Side-chain swaps in a nanobody against a LysR family protein

The target, a regulatory helix-turn-helix LysR family protein from Stella, had the sequence: MPSDEDAIRQQLRQRNLEAFRIVCETGSVTRAAERLKLSQPAVSQLIARIERSFGLRLFDRGLGRRLEATPAARALYLDVCRTLDAMARLEAAAVSLAKTRPAVKAGYGSDLSFYGD

The starting binder, a 125-residue nanobody, had the sequence: QVQLQESGGGLVQAGGSLRLSCAASGRTDDVVAMGWFRQAPGKEREFVAAIVLNIGVTKYVDSVKGRFTISRDNSKNTVYLEMNSLKPEDTAVYYCGAQDLGRLRMGAPEYYDYWGQGTQVTVSS

Here is the predicted structure of the unmutated complex.
């Protein structure tokens, strides 16, 4: 399964799902960019990547320059959230296990979880 | 910065219905989800239902699916919980919660930034 490079690539796909989630929640590329500490064009590219990957249009322009989630985006939202939550739970579990191994304690990555239970 | 006011609780017979309301006021621009939790005496606060305000996506605990419906009226910054087919085990204080833009977890009470004071729902046999 994944090498270190593949794990990094999975994190990049995670950023696409995070951008999707935040745009769904806010209707705003600007608010998503602020939250993710990215530029607005970078967030737009993350959204475009998930749209290409799924073959779906996920957002339309709405009133007042807000983005409107399409029916496809609304249908996917909970699955995306569940996926992100599962990844965060896995990371938390791995961090916890690394801390209980006395011969190899610490190292990089042991506290990288950014989601709680 | 955000105040939540619940209303609509009360005493009802088993099989009956109630409608709870939760109005948000203050600096609500960053509120992205609202939900309902309940707490029976001696128990932990448990998730009931939540809604993502911008897109209307909902989540429910399994024990209320088909009986409870969460909805929102964004023009009033208000969410509602329609509770039908009420059972004695639904008896609890119902709390409205709201989440700011951040780490949204609809079913996890520790991710809610604001809480109301609660409204009592009592379902008699």
């Amino acid at each position: 399964m994944p090498s270190d490079e593949d794990a990094i690539r999975q994190q990049l796909r995670q950023r696409n799902l995070e951008a999707f989630r935040i745009v769904c929640e806010t209707g705003s590329v600007t608010r998503a960019a602020e939250r993710l500490k990215l530029s607005q064009p970078a967030v737009s590219q993350l959204i475009a990547r998930i749209e290409r990957s799924f073959g779906l249009r996920l957002f339309d322009r709405g009133l007042g320059r807000r983005l409107e989630a399409t029916p496809a985006a609304r249908a996917l939202y909970l699955d995306v959230c569940r996926t992100l939550d599962a990844m965060a739970r896995l990371e938390a579990a791995a961090v916890s296990l690394a801390k209980t191994r006395p011969a190899v304690k610490a190292g990089y990555g042991s506290d990288l979880s950014f989601y709680g239970d | 910065q955000v105040q939540l006011q619940e209303s609509g609780g009360g005493l009802v017979q088993a099989g009956g219905s109630l409608r709870l309301s939760c109005a948000a006021s203050g600096r609500t621009d960053d509120v992205v989800a609202m939900g309902w939790f309940r707490q029976a005496p001696g128990k932990e606060r448990e998730f009931v239902a939540a809604i993502v305000l911008n897109i209307g996506v909902t989540k429910y605990v399994d024990s209320v699916k088909g009986r409870f419906t969460i909805s929102r009226d964004n023009s009033k910054n208000t969410v509602y919980l329609e509770m039908n087919s009420l059972k004695p085990e639904d008896t609890a204080v119902y709390y409205c919660g709201a989440q700011d833009l951040g780490r949204l977890r609809m079913g996890a009470p520790e991710y809610y930034d604001y809480w109301g004071q609660g409204t009592q729902v009592t379902v008699s046999s």

Residues were numbered sequentially along each chain, without an antibody numbering scheme. All structures were predicted, and every binding outcome was inferred from them rather than measured.

The site was largely helical. The binder's CDR2 loop laid Val52, Ile55 and Val57 against a patch formed by target Cys24, Arg74, Tyr77 and Leu78. CDR1 met target Glu25 and Arg31, while CDR3 reached target Ile22, Thr26 and Asp85. Each mutant was made from, and compared with, the best design so far, termed the baseline.

The first mutant changed aspartate 29 to glutamine, asparagine 54 to aspartate and isoleucine 55 to valine. Next to the baseline, it was predicted to bind far worse. Binder Asn54 had hydrogen-bonded to target Arg66 and the Cys24 backbone while resting against Glu25. Aspartate lacks the amide donor and might have been repelled by Glu25, but no reliable pose emerged to show this.

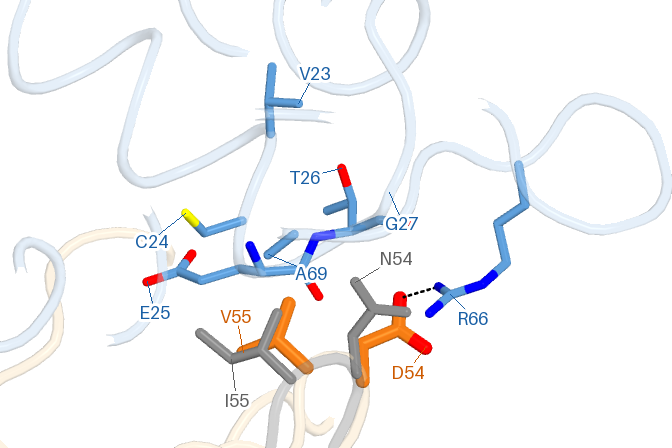
Asparagine 54 to aspartate and isoleucine 55 to valine, with old side chains gray, new ones orange and target residues, including Cys24, Glu25 and Arg66, blue. Throughout, dashed lines are the polar contacts of just the one model drawn; some don't hold up in repeat predictions, and the text doesn't count them.

With isoleucine 55 changed to valine and arginine 105 to serine, the binder's predicted hold loosened. Binder Ile55 had touched target Cys24, Arg74 and Tyr77, whereas the shorter valine reached only Cys24. In CDR3, serine gave up the arginine's packing and salt bridge with target Asp85. Either loss could have mattered.

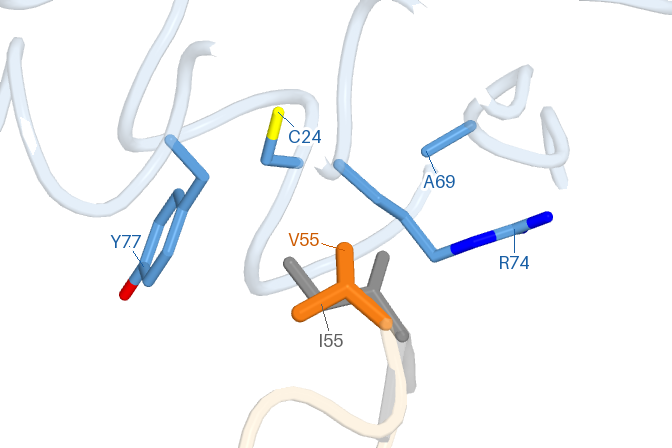
Isoleucine 55 to valine beside target Cys24, Arg74 and Tyr77.

Swapping asparagine 54 to aspartate and leucine 101 to threonine left a far weaker binder in the prediction. The complex could not be modelled with confidence. Aspartate 54 was again suspect, although the small, polar threonine might also have weakened the packing of binder Leu101 against target Ile22 and Thr26.

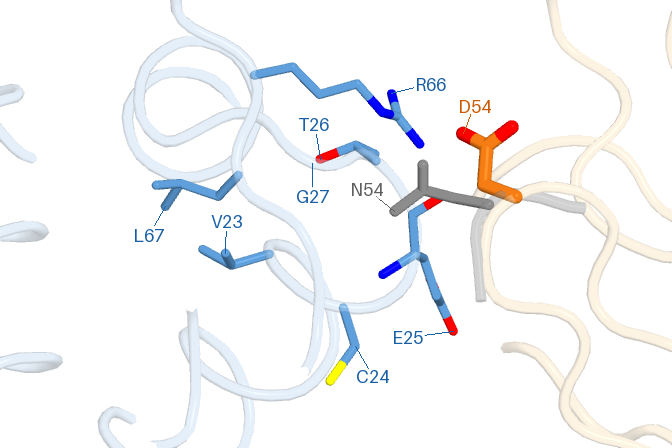
Asparagine 54 to aspartate near target Cys24, Glu25 and Arg66.

The binder was next modified through asparagine 54 to tyrosine, glycine 102 to lysine and arginine 105 to valine, and its computed affinity fell. Tyr54 spread over target Glu25, Thr26, Gly27 and Arg66, trading the asparagine's hydrogen bonds for one to the Leu67 backbone. Binder Lys102 gained a backbone hydrogen bond to target Arg35, but Val105 could not keep the salt bridge, and binder Asp29 lost its bond to target Arg31. The gains apparently did not cover the losses.

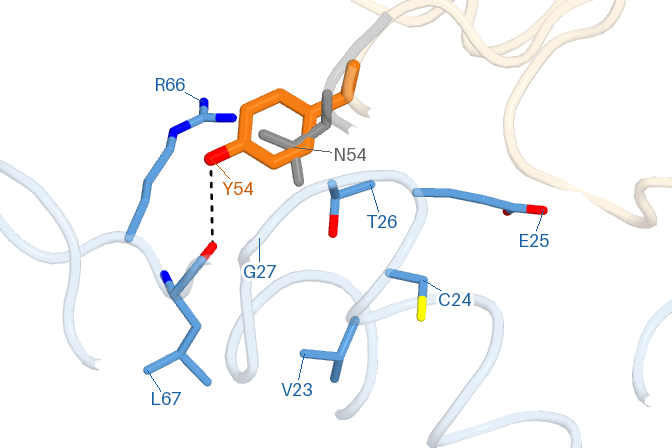
Asparagine 54 to tyrosine among target Glu25, Thr26, Gly27, Arg66 and Leu67.

Changing isoleucine 55 to valine, glycine 102 to alanine and alanine 108 to tyrosine was predicted to render the binder less potent. The pose shifted, and neither Val55 nor Val57 now packed against target Arg74. Binder Ala102 only grazed the target and Tyr108 found no stable partner, so little seemed to offset the thinner CDR2 packing.

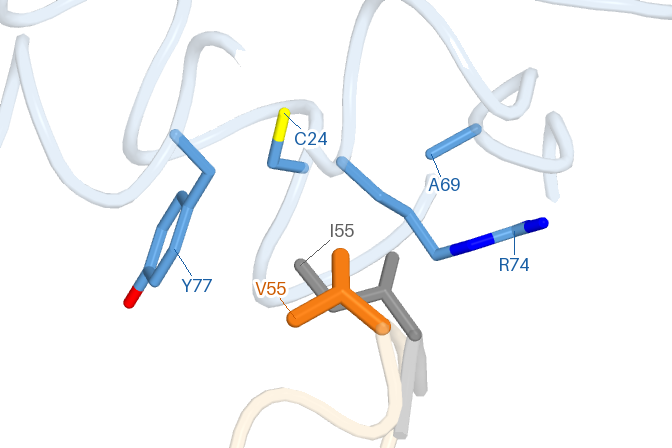
Isoleucine 55 to valine with target Cys24, Ala69, Arg74 and Tyr77.

As a result of swapping aspartate 30 to glutamine, glycine 102 to tryptophan and tyrosine 111 to phenylalanine, predicted affinity was lost. Neutral Gln30 forfeited the CDR1 salt bridge to target Arg31. Binder Trp102, for all its size, merely brushed target Arg35, and position 111 made no lasting contact before or after.

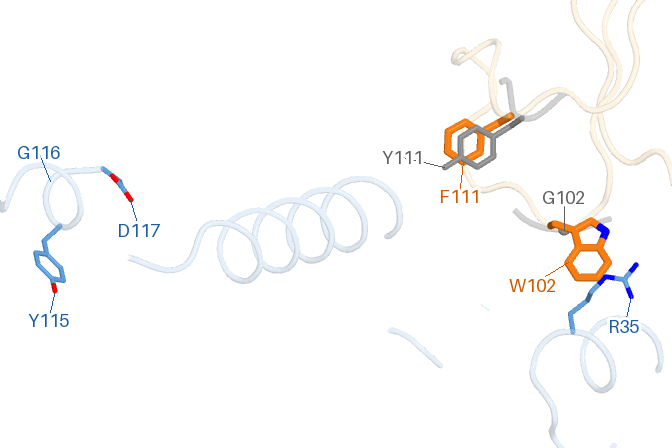
Glycine 102 to tryptophan and tyrosine 111 to phenylalanine, with target Arg35, Tyr115 and Asp117.

Compared with the baseline, the mutant carrying valine 57 to isoleucine and leucine 101 to proline bound worse in the model. Ile57 kept the valine's partners, target Arg74, Tyr77 and Leu78. Binder Pro101 retained target Thr26 and gained packing and a backbone hydrogen bond with Arg35, but let go of Ile22. That lost hydrophobic contact, or proline's constraint on the loop, may have been costly.

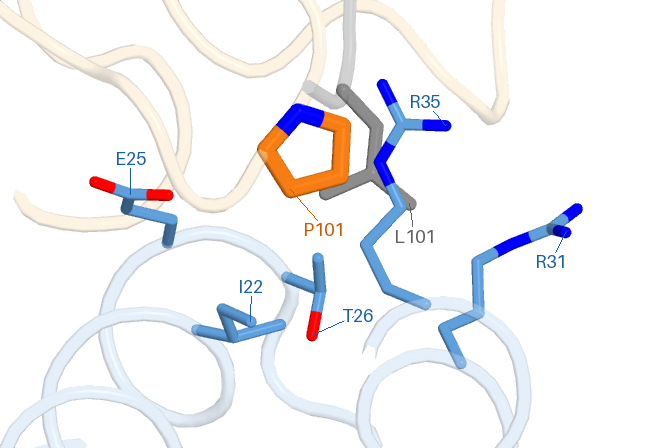
Leucine 101 to proline near target Ile22, Thr26 and Arg35.

Once valine 52 was changed to leucine and glycine 102 to glutamine, the modelled hold loosened greatly. Binder Val52 had rested on target Tyr77, and Gly102 had lain just within reach of target Arg35. Larger residues might have crowded either spot, but without a trustworthy pose the cause remained open.

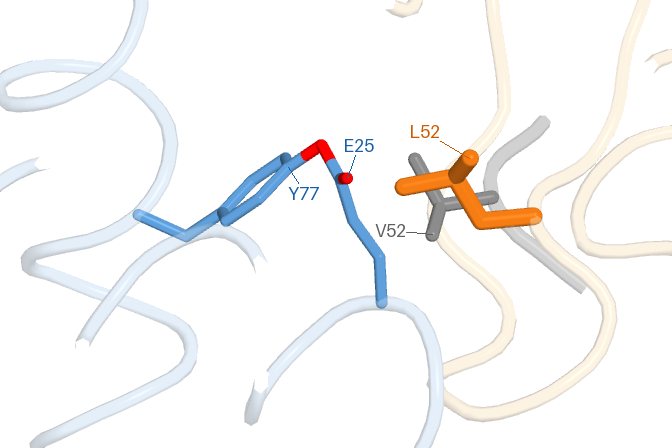
Valine 52 to leucine beside target Glu25 and Tyr77.

After swaps of aspartate 30 to threonine and valine 52 to isoleucine, the mutant was expected to bind about as well as the baseline, which was retained. Thr30 lost the salt bridge to target Arg31, while binder Ile52 kept target Tyr77 and added Glu25, and binder Leu101 picked up Arg31. Either the bridge mattered little or the extra packing compensated for it.

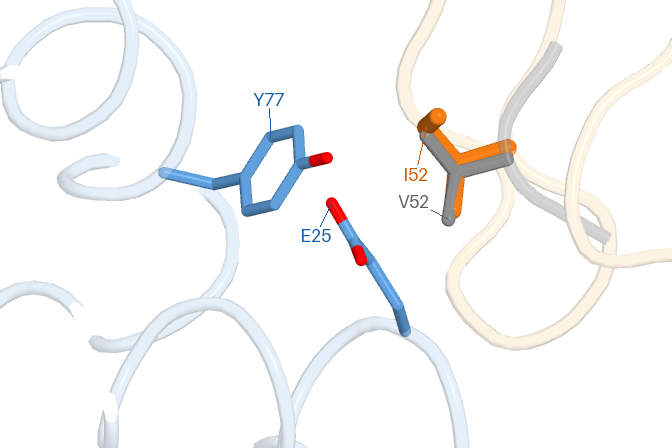
Valine 52 to isoleucine beside target Glu25 and Tyr77.

Another mutant was made through asparagine 54 to lysine, valine 57 to tyrosine and leucine 104 to phenylalanine, and predicted affinity fell steeply. No dependable pose was obtained. The asparagine's hydrogen-bonding amide was gone, and aromatic rings may have been too bulky where binder Val57 had met the target helix and Leu104 had met target Glu25.

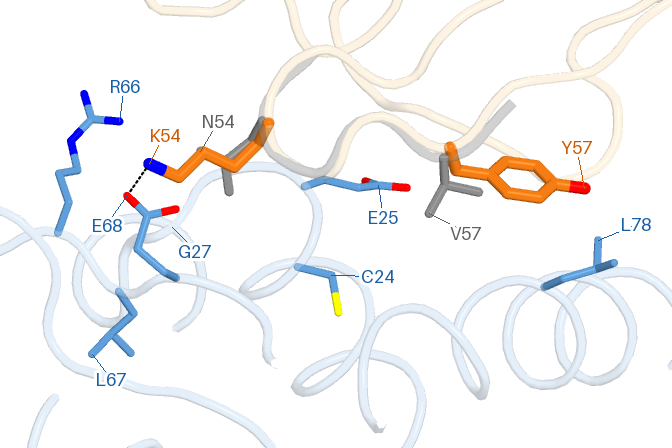
Asparagine 54 to lysine and valine 57 to tyrosine, with target Glu25, Arg66, Glu68 and Leu78.

Swapping isoleucine 55 to glutamate, glycine 102 to phenylalanine and arginine 103 to leucine rendered the binder far less potent by prediction. It could not be placed confidently on the target. A plausible cause was the cost of burying a carboxylate where Ile55 had packed against target Cys24 and Tyr77, even with Arg74 nearby.

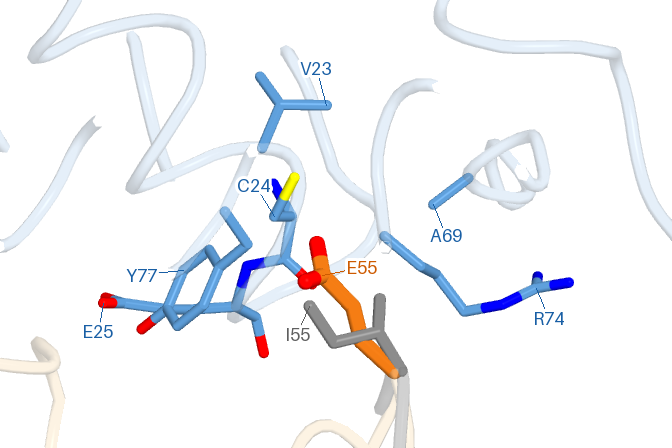
Isoleucine 55 to glutamate, laid onto the baseline pose, near target Cys24, Arg74 and Tyr77.

Changing glycine 102 to tyrosine and glutamate 110 to isoleucine resulted in a loss of computed affinity. Tyr102 scarcely reached target Arg35, and position 110 had no steady partner in either form. The pose moved, however, and binder Arg105 lost its salt bridge to target Asp85, suggesting an indirect effect through the shape of CDR3.

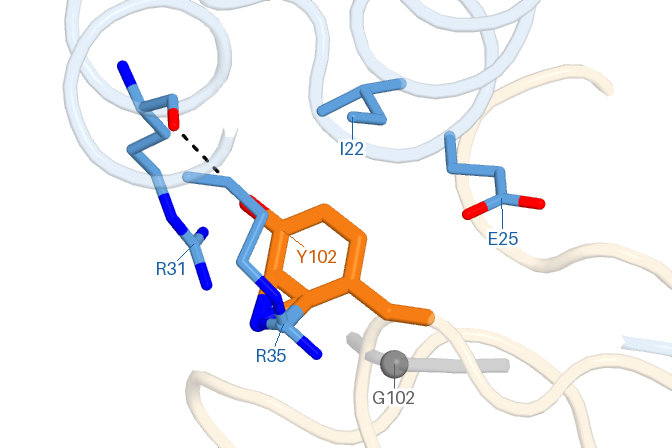
Glycine 102 to tyrosine near target Glu25, Arg31 and Arg35.

Next to the baseline, the mutant with leucine 101 to valine and glycine 107 to aspartate was predicted to bind better, and it became the new baseline. Val101 added packing and a backbone hydrogen bond with target Arg35, as proline had, but kept both Ile22 and Thr26. This broader contact may have helped, although an indirect role for binder Asp107, which had no stable contact, could not be excluded. The gain came despite loss of the salt bridge from binder Arg105.

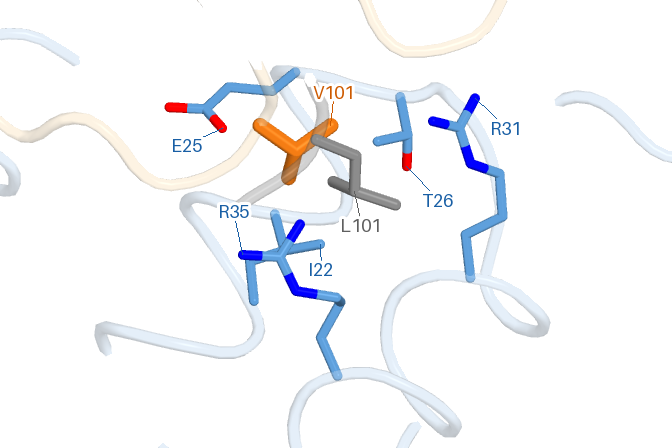
Leucine 101 to valine near target Ile22, Thr26 and Arg35.

With glycine 102 changed to glutamate and arginine 105 to lysine in this baseline, the predicted hold loosened sharply. The backbone of binder Gly102 had by now bonded to target Glu25, whereas that of Glu102 bonded to Arg21. Binder Lys105 lost the packing on target Asp85 yet stayed near the positive Arg89, probably leaving repulsion with little to offset it.

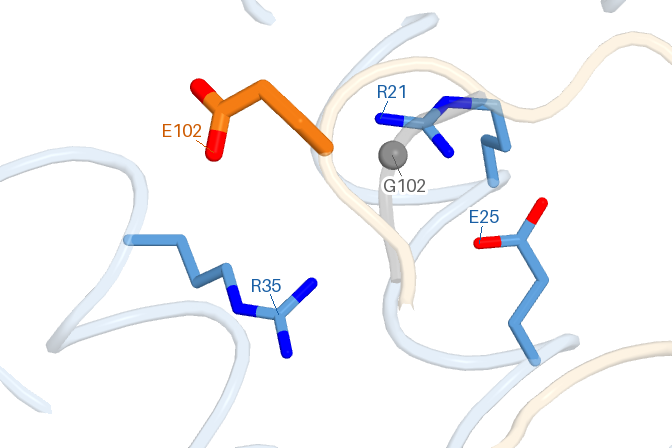
Glycine 102 to glutamate among target Arg21, Glu25 and Arg35.

Swapping alanine 33 to threonine, asparagine 54 to arginine and arginine 105 to tyrosine gave a stronger predicted binder, and all three were carried forward. Arg54 lay along target Glu25, Thr26 and Gly27, hydrogen-bonded to the Leu67 backbone and formed a salt bridge with Glu68, perhaps offsetting its closeness to Arg66. Binder Tyr105 packed against target Asp85 and Arg89 and hydrogen-bonded to both backbones, replacing a like-charge encounter with a neutral ring. Binder Met106 also gained target Leu78, while Thr33 made no steady contact. The separate contributions were not resolved.

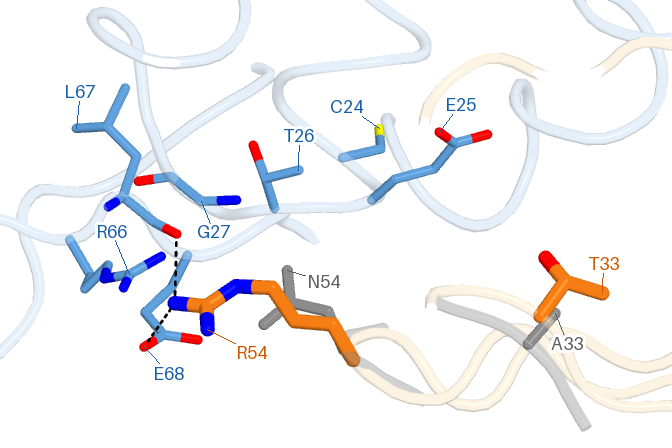
Asparagine 54 to arginine and alanine 33 to threonine, with target Glu25, Arg66, Leu67 and Glu68.

That baseline was modified through arginine 103 to asparagine and leucine 104 to isoleucine, and its computed affinity fell. Binder Arg103 had made a backbone hydrogen bond to target Arg21, whereas asparagine only skimmed Cys81. Position 104 moved from target Leu84 to Leu78 and Asp85. Although binder Tyr105 gained hydrogen bonds, Val57 lost target Tyr77 and Val101 lost target Ile22 and Thr26, suggesting that the damage spread to other packing.

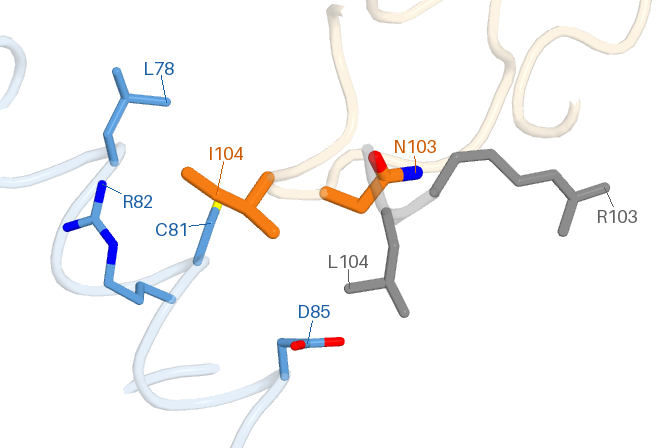
Leucine 104 to isoleucine and arginine 103 to asparagine, with the old binder laid onto the new pose, near target Leu78, Cys81 and Asp85.

The best design thus carried Thr33, Arg54, Val101, Tyr105 and Asp107. Its interface was confidently modelled, and it was predicted to bind far better than the start. Its sequence was: QVQLQESGGGLVQAGGSLRLSCAASGRTDDVVTMGWFRQAPGKEREFVAAIVLRIGVTKYVDSVKGRFTISRDNSKNTVYLEMNSLKPEDTAVYYCGAQDVGRLYMDAPEYYDYWGQGTQVTVSS

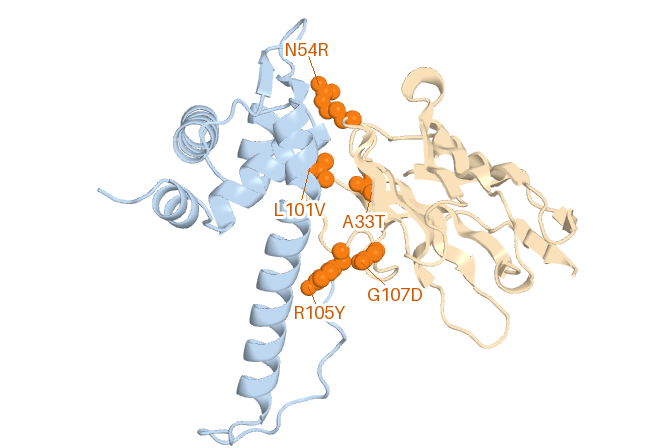
The final complex, with the target pale blue, the binder pale orange and side chains differing from the start as orange spheres.

Overall, the predictions favored branched hydrophobic residues at binder positions 52, 55 and 57, around target Tyr77, with isoleucine covering more of that patch than valine at 55. They favored valine at 101, spanning target Ile22, Thr26 and Arg35, and the combination of arginine at 54, reaching target Glu68, with tyrosine at 105, against target Asp85 and Arg89. Positive charge at 54 was no guarantee, since the lysine mutant fared poorly. The predictions argued against acidic residues at 54 or 55, against changing Arg103 and Leu104 together, and against replacing Gly102, where every mutant with a side chain did worse. Because swaps always came in combination, each of these preferences remained an inference.